The target is a response regulatory domain-containing protein from Betaproteobacteria, and the sequence used here may be just one domain of it. The site is a mostly helical surface with adjoining loops, where exposed leucines lie among charged and polar side chains.

Target sequence: MSSARATDPPPGTLNCFLVEDSPLIRENLIATLQEMLDLEVVGQAEDEAGALRWLHDEAVPCDIVIIDIFLKRGTGLSLLPKARLLQPEAKLVVLSNYATADMRRRCAELGADRVFDKSSELDELIAYCLDLASSRA

The binder is a nanobody (VHH), starting from: QLQLVESGGGLVQAGGSLRLSCTASGSVQVAGWFRQGPGKEREFVAYIDLLEDETYYADSVKGRFTISRDNAKNTLYLQMNSLKSEDTAVYYCAAISANPNKRAVWGKGTRVTVSS

All the structures and binding outcomes below are computed, and none has been measured. Residues are numbered sequentially along each chain, not by an antibody scheme.

In the starting model, binder V30, F34, Y47 and I96 surround target L85, while binder D49 and E54 form salt bridges with target K82. Binder F44 and Y56 lie against target H56. Each round modifies the working design, meaning the highest-ranked sequence so far.

## Round 1: D49Q and K102M

Together, D49Q and K102M give a predicted loss. Binder D49 has a salt bridge to target K82, which neutral glutamine cannot keep, whereas K102 in CDR3 only grazes target R84, A108 and G111. The variant has no reliable pose. The missing acid is the likelier cause, but this pair cannot separate the two substitutions, and neither is kept.

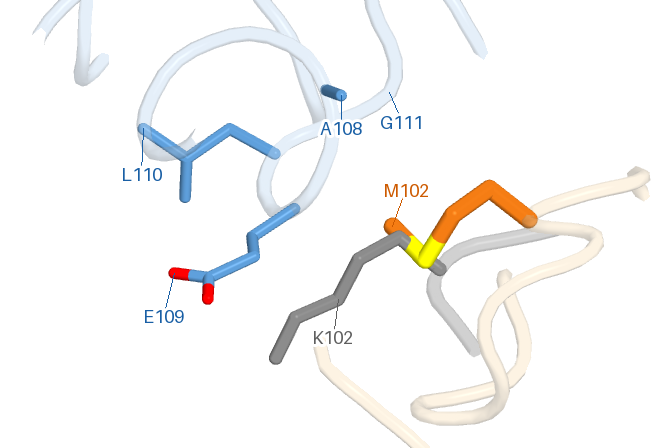
K102M near target A108, E109, L110 and G111, with the old side chain in gray, the new one in orange and target residues in blue. Each close-up shows one of several predicted models, with close polar atoms joined by dashes; the description keeps to bonds found in a majority of the models.

## Round 2: G32E

G32E ranks lower than the starting design. Binder G32 sits at the fringe of target L85, and with glutamate there the model cannot place the nanobody with confidence. Adding bulk and charge beside a leucine probably disturbs the hydrophobic packing around it, so glycine stays.

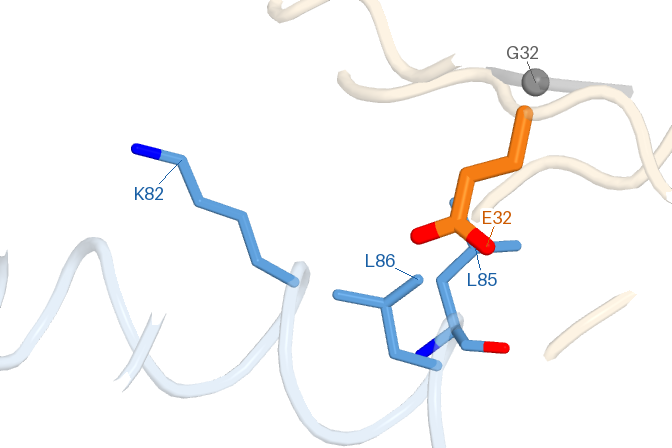
G32E laid onto the earlier design's pose, with target K82, L85 and L86.

## Round 3: V30T and D49P

The combination of V30T and D49P is predicted to be damaging. Binder V30 rests against target P81, K82 and L85, and threonine puts a hydroxyl into that largely nonpolar contact. Proline at 49 removes the charge that pairs with target K82 and also constrains the backbone. No dependable pose emerges, and either substitution could be responsible.

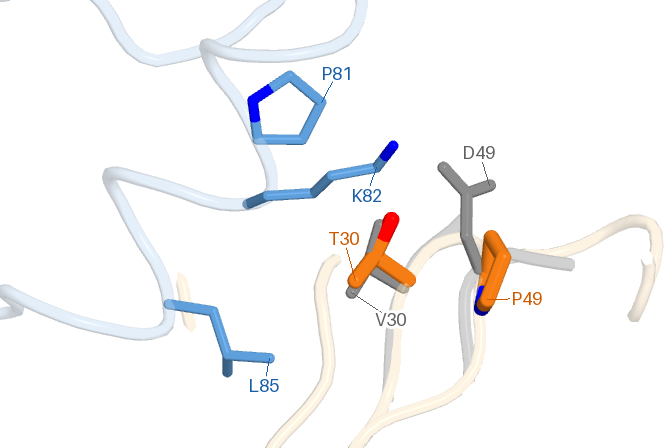
V30T and D49P laid onto the earlier design's pose, with target P81, K82 and L85.

## Round 4: N101P

N101P brings a predicted gain and enters the working design. Neither asparagine nor proline makes a steady target contact from this CDR3 position. Nearby, binder K102 now lies against target G111, while binder W106 loses its contact with target P88. Proline may favor a useful loop shape, though the contacts alone do not explain the gain.

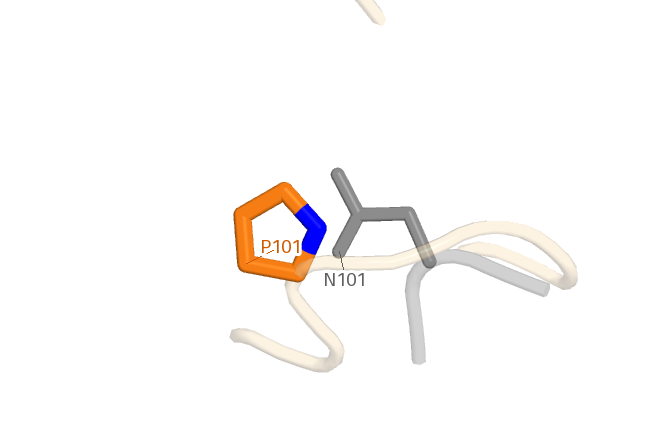
N101P, with no target residue close enough to be drawn.

## Round 5: Y56T

With Y56T, the design ranks lower. The binder's tyrosine lies against target H56, and the threonine variant cannot be placed reliably. A short, branched side chain probably lacks the reach and broad surface that an aromatic ring offers a histidine. Tyrosine is retained.

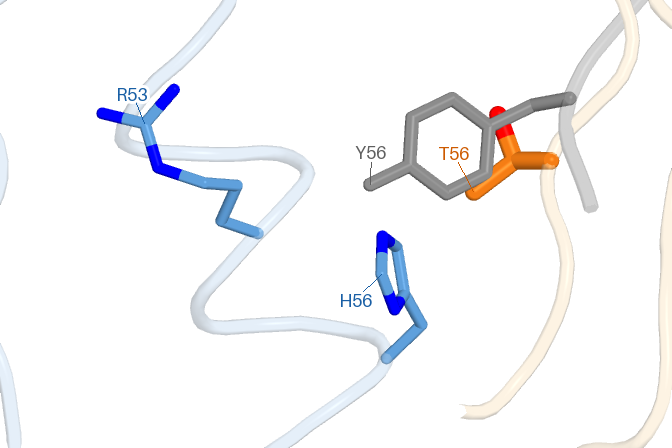
Y56T with target R53 and H56.

## Round 6: Y47G and D49A

Pairing Y47G with D49A produces a large predicted loss. Binder Y47 spans target H56, K82 and L85, and D49 pairs with that same lysine. The substitutions strip both the ring and the charge from the middle of the interface, leaving no convincing pose. Their separate costs cannot be read from this round.

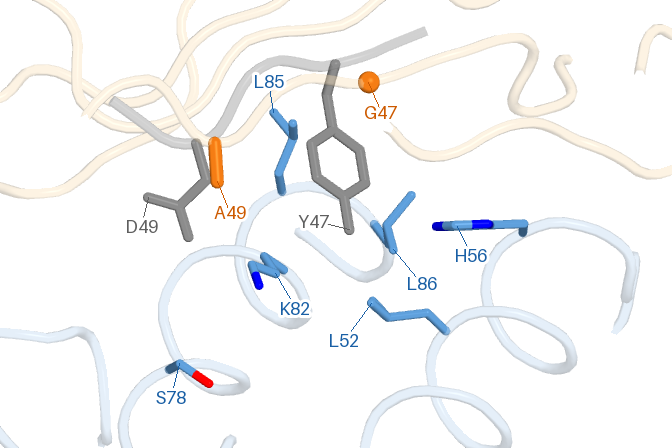
Y47G and D49A with target L52, H56, S78, K82, L85 and L86.

## Round 7: D49G and Y56A

D49G with Y56A is predicted to be damaging. Glycine cannot form the salt bridge to target K82, and alanine has no ring to lay against target H56. The model finds no trustworthy arrangement for the complex. Both removals plausibly contribute, and the working design is unchanged.

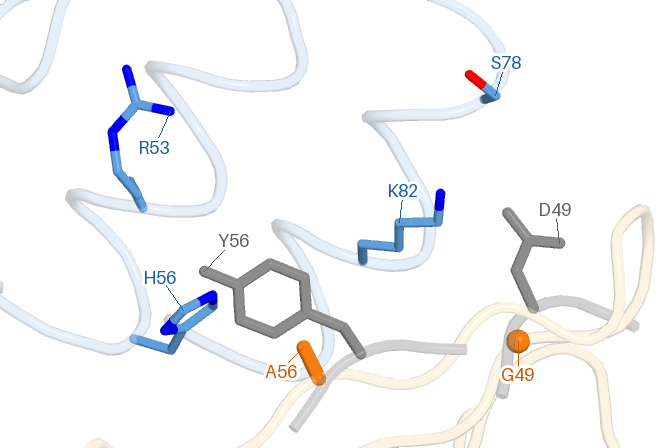
Y56A and D49G with target R53, H56, S78 and K82.

## Round 8: D49Q

On its own, D49Q ranks far lower. Aspartate both touches target K82 and complements its charge. Glutamine can still form hydrogen bonds, but it is longer and neutral, and the variant has no reliable pose.

This isolates binder position 49 and suggests that a short acidic side chain matters there, consistent with the losses involving proline, alanine and glycine. Round 1 starts from a different working design, so its milder loss does not show that K102M compensates.

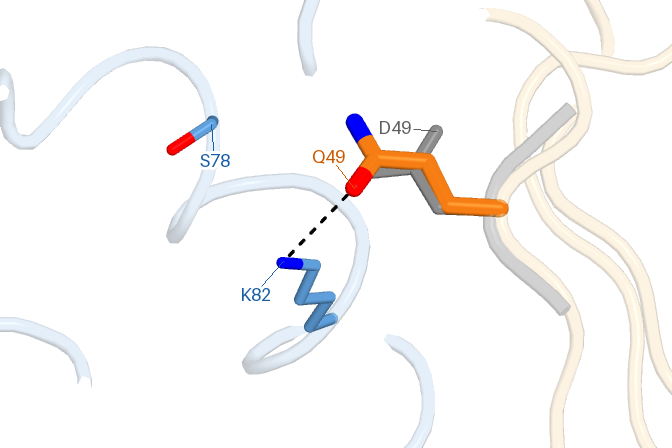
D49Q with target S78 and K82.

## Round 9: Q29Y and T55I

Q29Y and T55I together are predicted to be advantageous, and both are carried forward. In CDR1, binder Q29 brushes target P81, E109 and L110, while the new tyrosine only skims E109. Position 55 has no steady target contact before or after.

Elsewhere, binder Y47 gains a hydrogen bond to target H56, and binder W106 returns to target P88. The benefit may come from a small shift in how the nanobody sits, and neither substitution can take the credit alone.

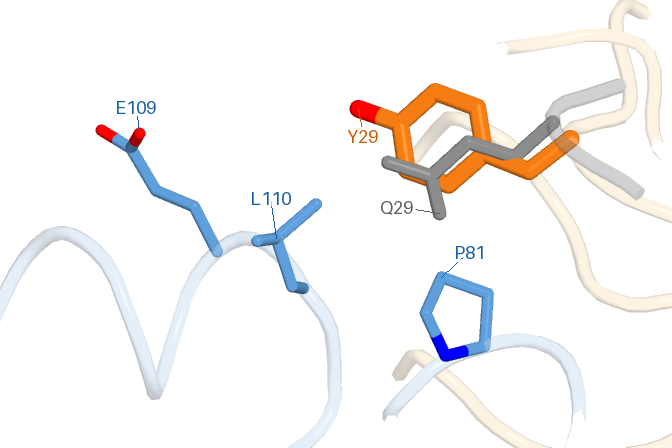
Q29Y with target P81, E109 and L110.

## Round 10: A94V

A large predicted loss follows from A94V. Alanine at this binder position, just before CDR3, scarcely reaches target L85, whereas valine packs against it. That looks like an improvement, so the contacts do not explain the result. One possibility is that the branched side chain crowds an already well-filled space around the leucine. Alanine stays.

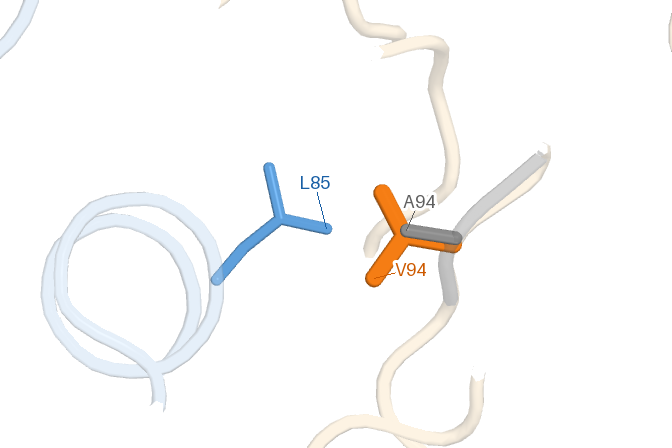
A94V with target L85.

## Round 11: Y47T

Y47T ranks far below the working design. Binder Y47 hydrogen-bonds to target H56 and lies across H56, K82, L85 and L86. Threonine keeps the bond and the packing with the histidine but loses the rest.

Binder V30 and I96 pick up contacts with target K82 and P81, respectively, while binder E52 leaves target S78 and binder K102 loses a hydrogen bond to the backbone of target E109. Since the bond to the histidine survives, much of the tyrosine's value appears to lie in the surface its ring covers.

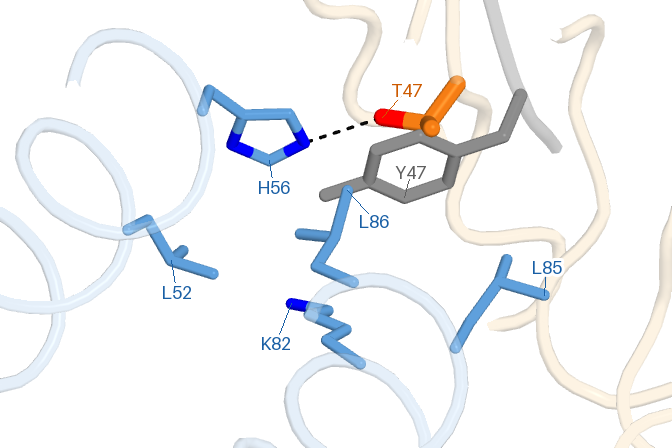
Y47T with target L52, H56, K82, L85 and L86.

## Round 12: Y47Q

Y47Q is predicted to be severely damaging. Glutamine has more reach than threonine, but it is flexible and polar where tyrosine presents a flat face to target K82, L85 and L86. The model cannot settle on a pose. Taken with the glycine and threonine variants, this points to a need for a large aromatic side chain, and binder Y47 remains.

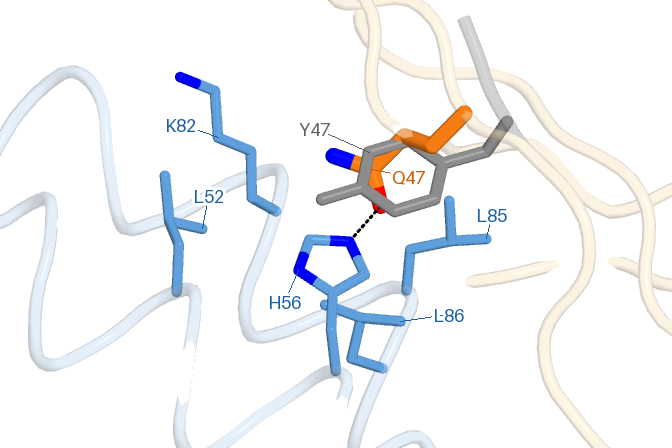
Y47Q with target L52, H56, K82, L85 and L86.

## Round 13: I96V

I96V ranks higher and joins the working design. At the base of CDR3, valine keeps isoleucine's contacts with target R84 and L85 despite being a carbon smaller.

Binder Y29 now hydrogen-bonds to the backbone of target E109, and binder P101 settles against target L110 and G111. In exchange, binder K102 gives up its bond to that same backbone, and W106 leaves target P88. The smaller side chain may let the binder's loops seat more closely at the end of the target helix.

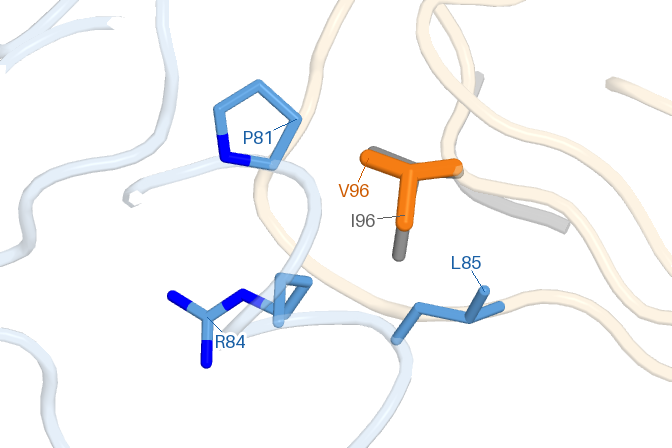
I96V with target P81, R84 and L85.

## Round 14: K102R and A104V

Making K102R and A104V together gives a predicted loss. Binder position 102 keeps its backbone hydrogen bond to target R84, but arginine trades a bond to the backbone of target A112 for one to that of E109, and lies against E109 and G111. Binder A104 touches only target L85, while valine also reaches R84 and P88.

Binder E54 gains a salt bridge to target K82, and binder P101 comes away from target L110 and G111. This round alone cannot assign the loss to either substitution.

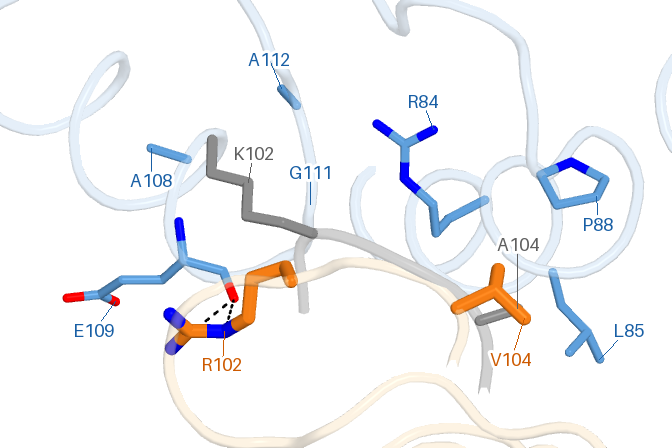
K102R and A104V with target R84, L85, P88, A108, E109, G111 and A112.

## Round 15: E52H and P101H

The variant carrying E52H and P101H ranks lower. Histidine at binder position 52 still touches target S78, but histidine at 101 does not keep proline's contacts with target L110 and G111. Binder Y29 also loses its bond to the backbone of target E109, although binder E54 and Y56 gain interactions with target K82. Losing proline's restraint on the loop would fit round 4, but a cost from E52H cannot be excluded.

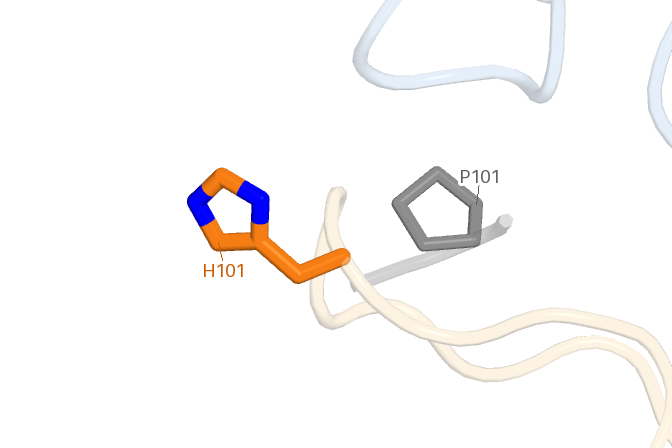
P101H with the old binder laid onto the new pose and no target residue close enough to be drawn.

## Round 16: A104V

A104V alone is predicted to be damaging. Valine again extends the contact from target L85 to R84 and P88. Binder E54 pairs with target K82 and binder W106 reaches target P88, but binder F34 loses target L86. As at position 94, extra bulk beside target L85 may unsettle the central packing even while it adds contacts.

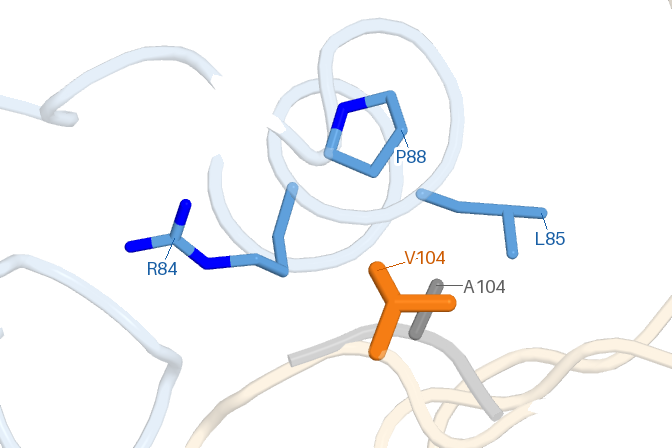
A104V with target R84, L85 and P88.

## Round 17: K102R

K102R alone is predicted to be tolerated, ranking about level with the working design, which keeps its lysine. Arginine exchanges the hydrogen bonds to target R84 and A112 for one to the E109 backbone, plus packing against E109 and G111. Binder P101 loses target L110 and G111, so the changes may roughly cancel. Together with round 16, this makes A104V the likely source of the loss in round 14.

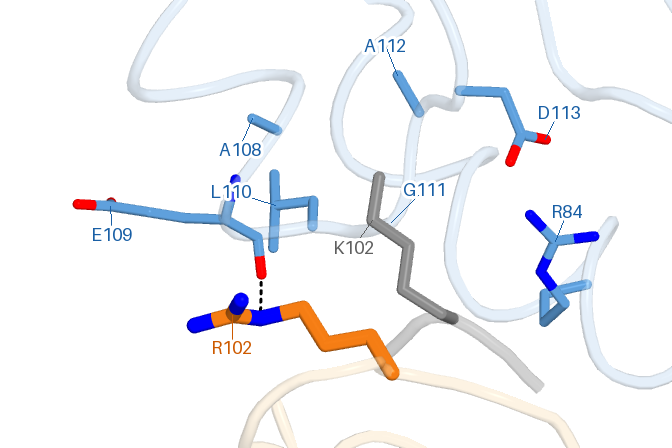
K102R with target R84, A108, E109, L110, G111, A112 and D113.

## The final design and what the predictions favor

The best design is the one from round 13, carrying Q29Y, T55I, I96V and N101P. It ranks far higher than the start, and its interface is predicted with confidence.

Final sequence: QLQLVESGGGLVQAGGSLRLSCTASGSVYVAGWFRQGPGKEREFVAYIDLLEDEIYYADSVKGRFTISRDNAKNTLYLQMNSLKSEDTAVYYCAAVSANPPKRAVWGKGTRVTVSS

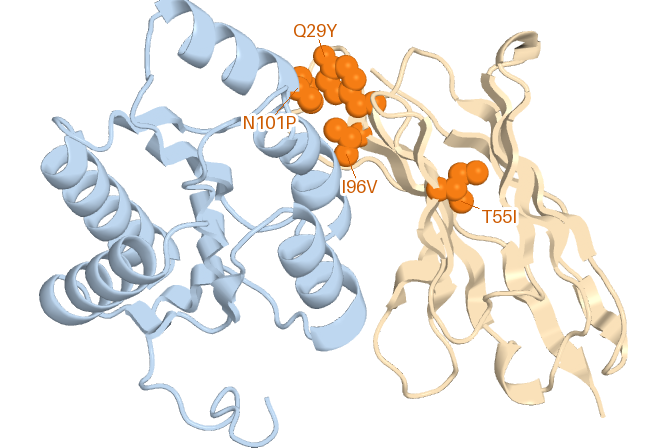
The whole final complex, with the target in pale blue, the binder in pale orange and side chains that differ from the start as orange spheres.

The predictions favor a binder that covers target L85 and L86 with hydrophobic surface and meets target K82 with a negative charge. The clearest preferences are tyrosine at binder position 47 and aspartate at 49, followed by tyrosine at 56 against target H56. Binder V30, F34 and F44 complete the modelled hydrophobic patch, although none is tested alone.

Close to target L85, the predictions favor modest size: glycine at binder position 32, alanine at 94 and 104, and valine over isoleucine at 96. Toward target E109 through A112, they favor proline at binder position 101 and accept lysine or arginine at 102. Binder Y29 and I55 are supported only as a pair.

The changes to avoid are removing the acid at binder position 49, replacing the rings at 47 or 56 with smaller side chains, and adding bulk or charge beside target L85, even when the larger residue makes new contacts.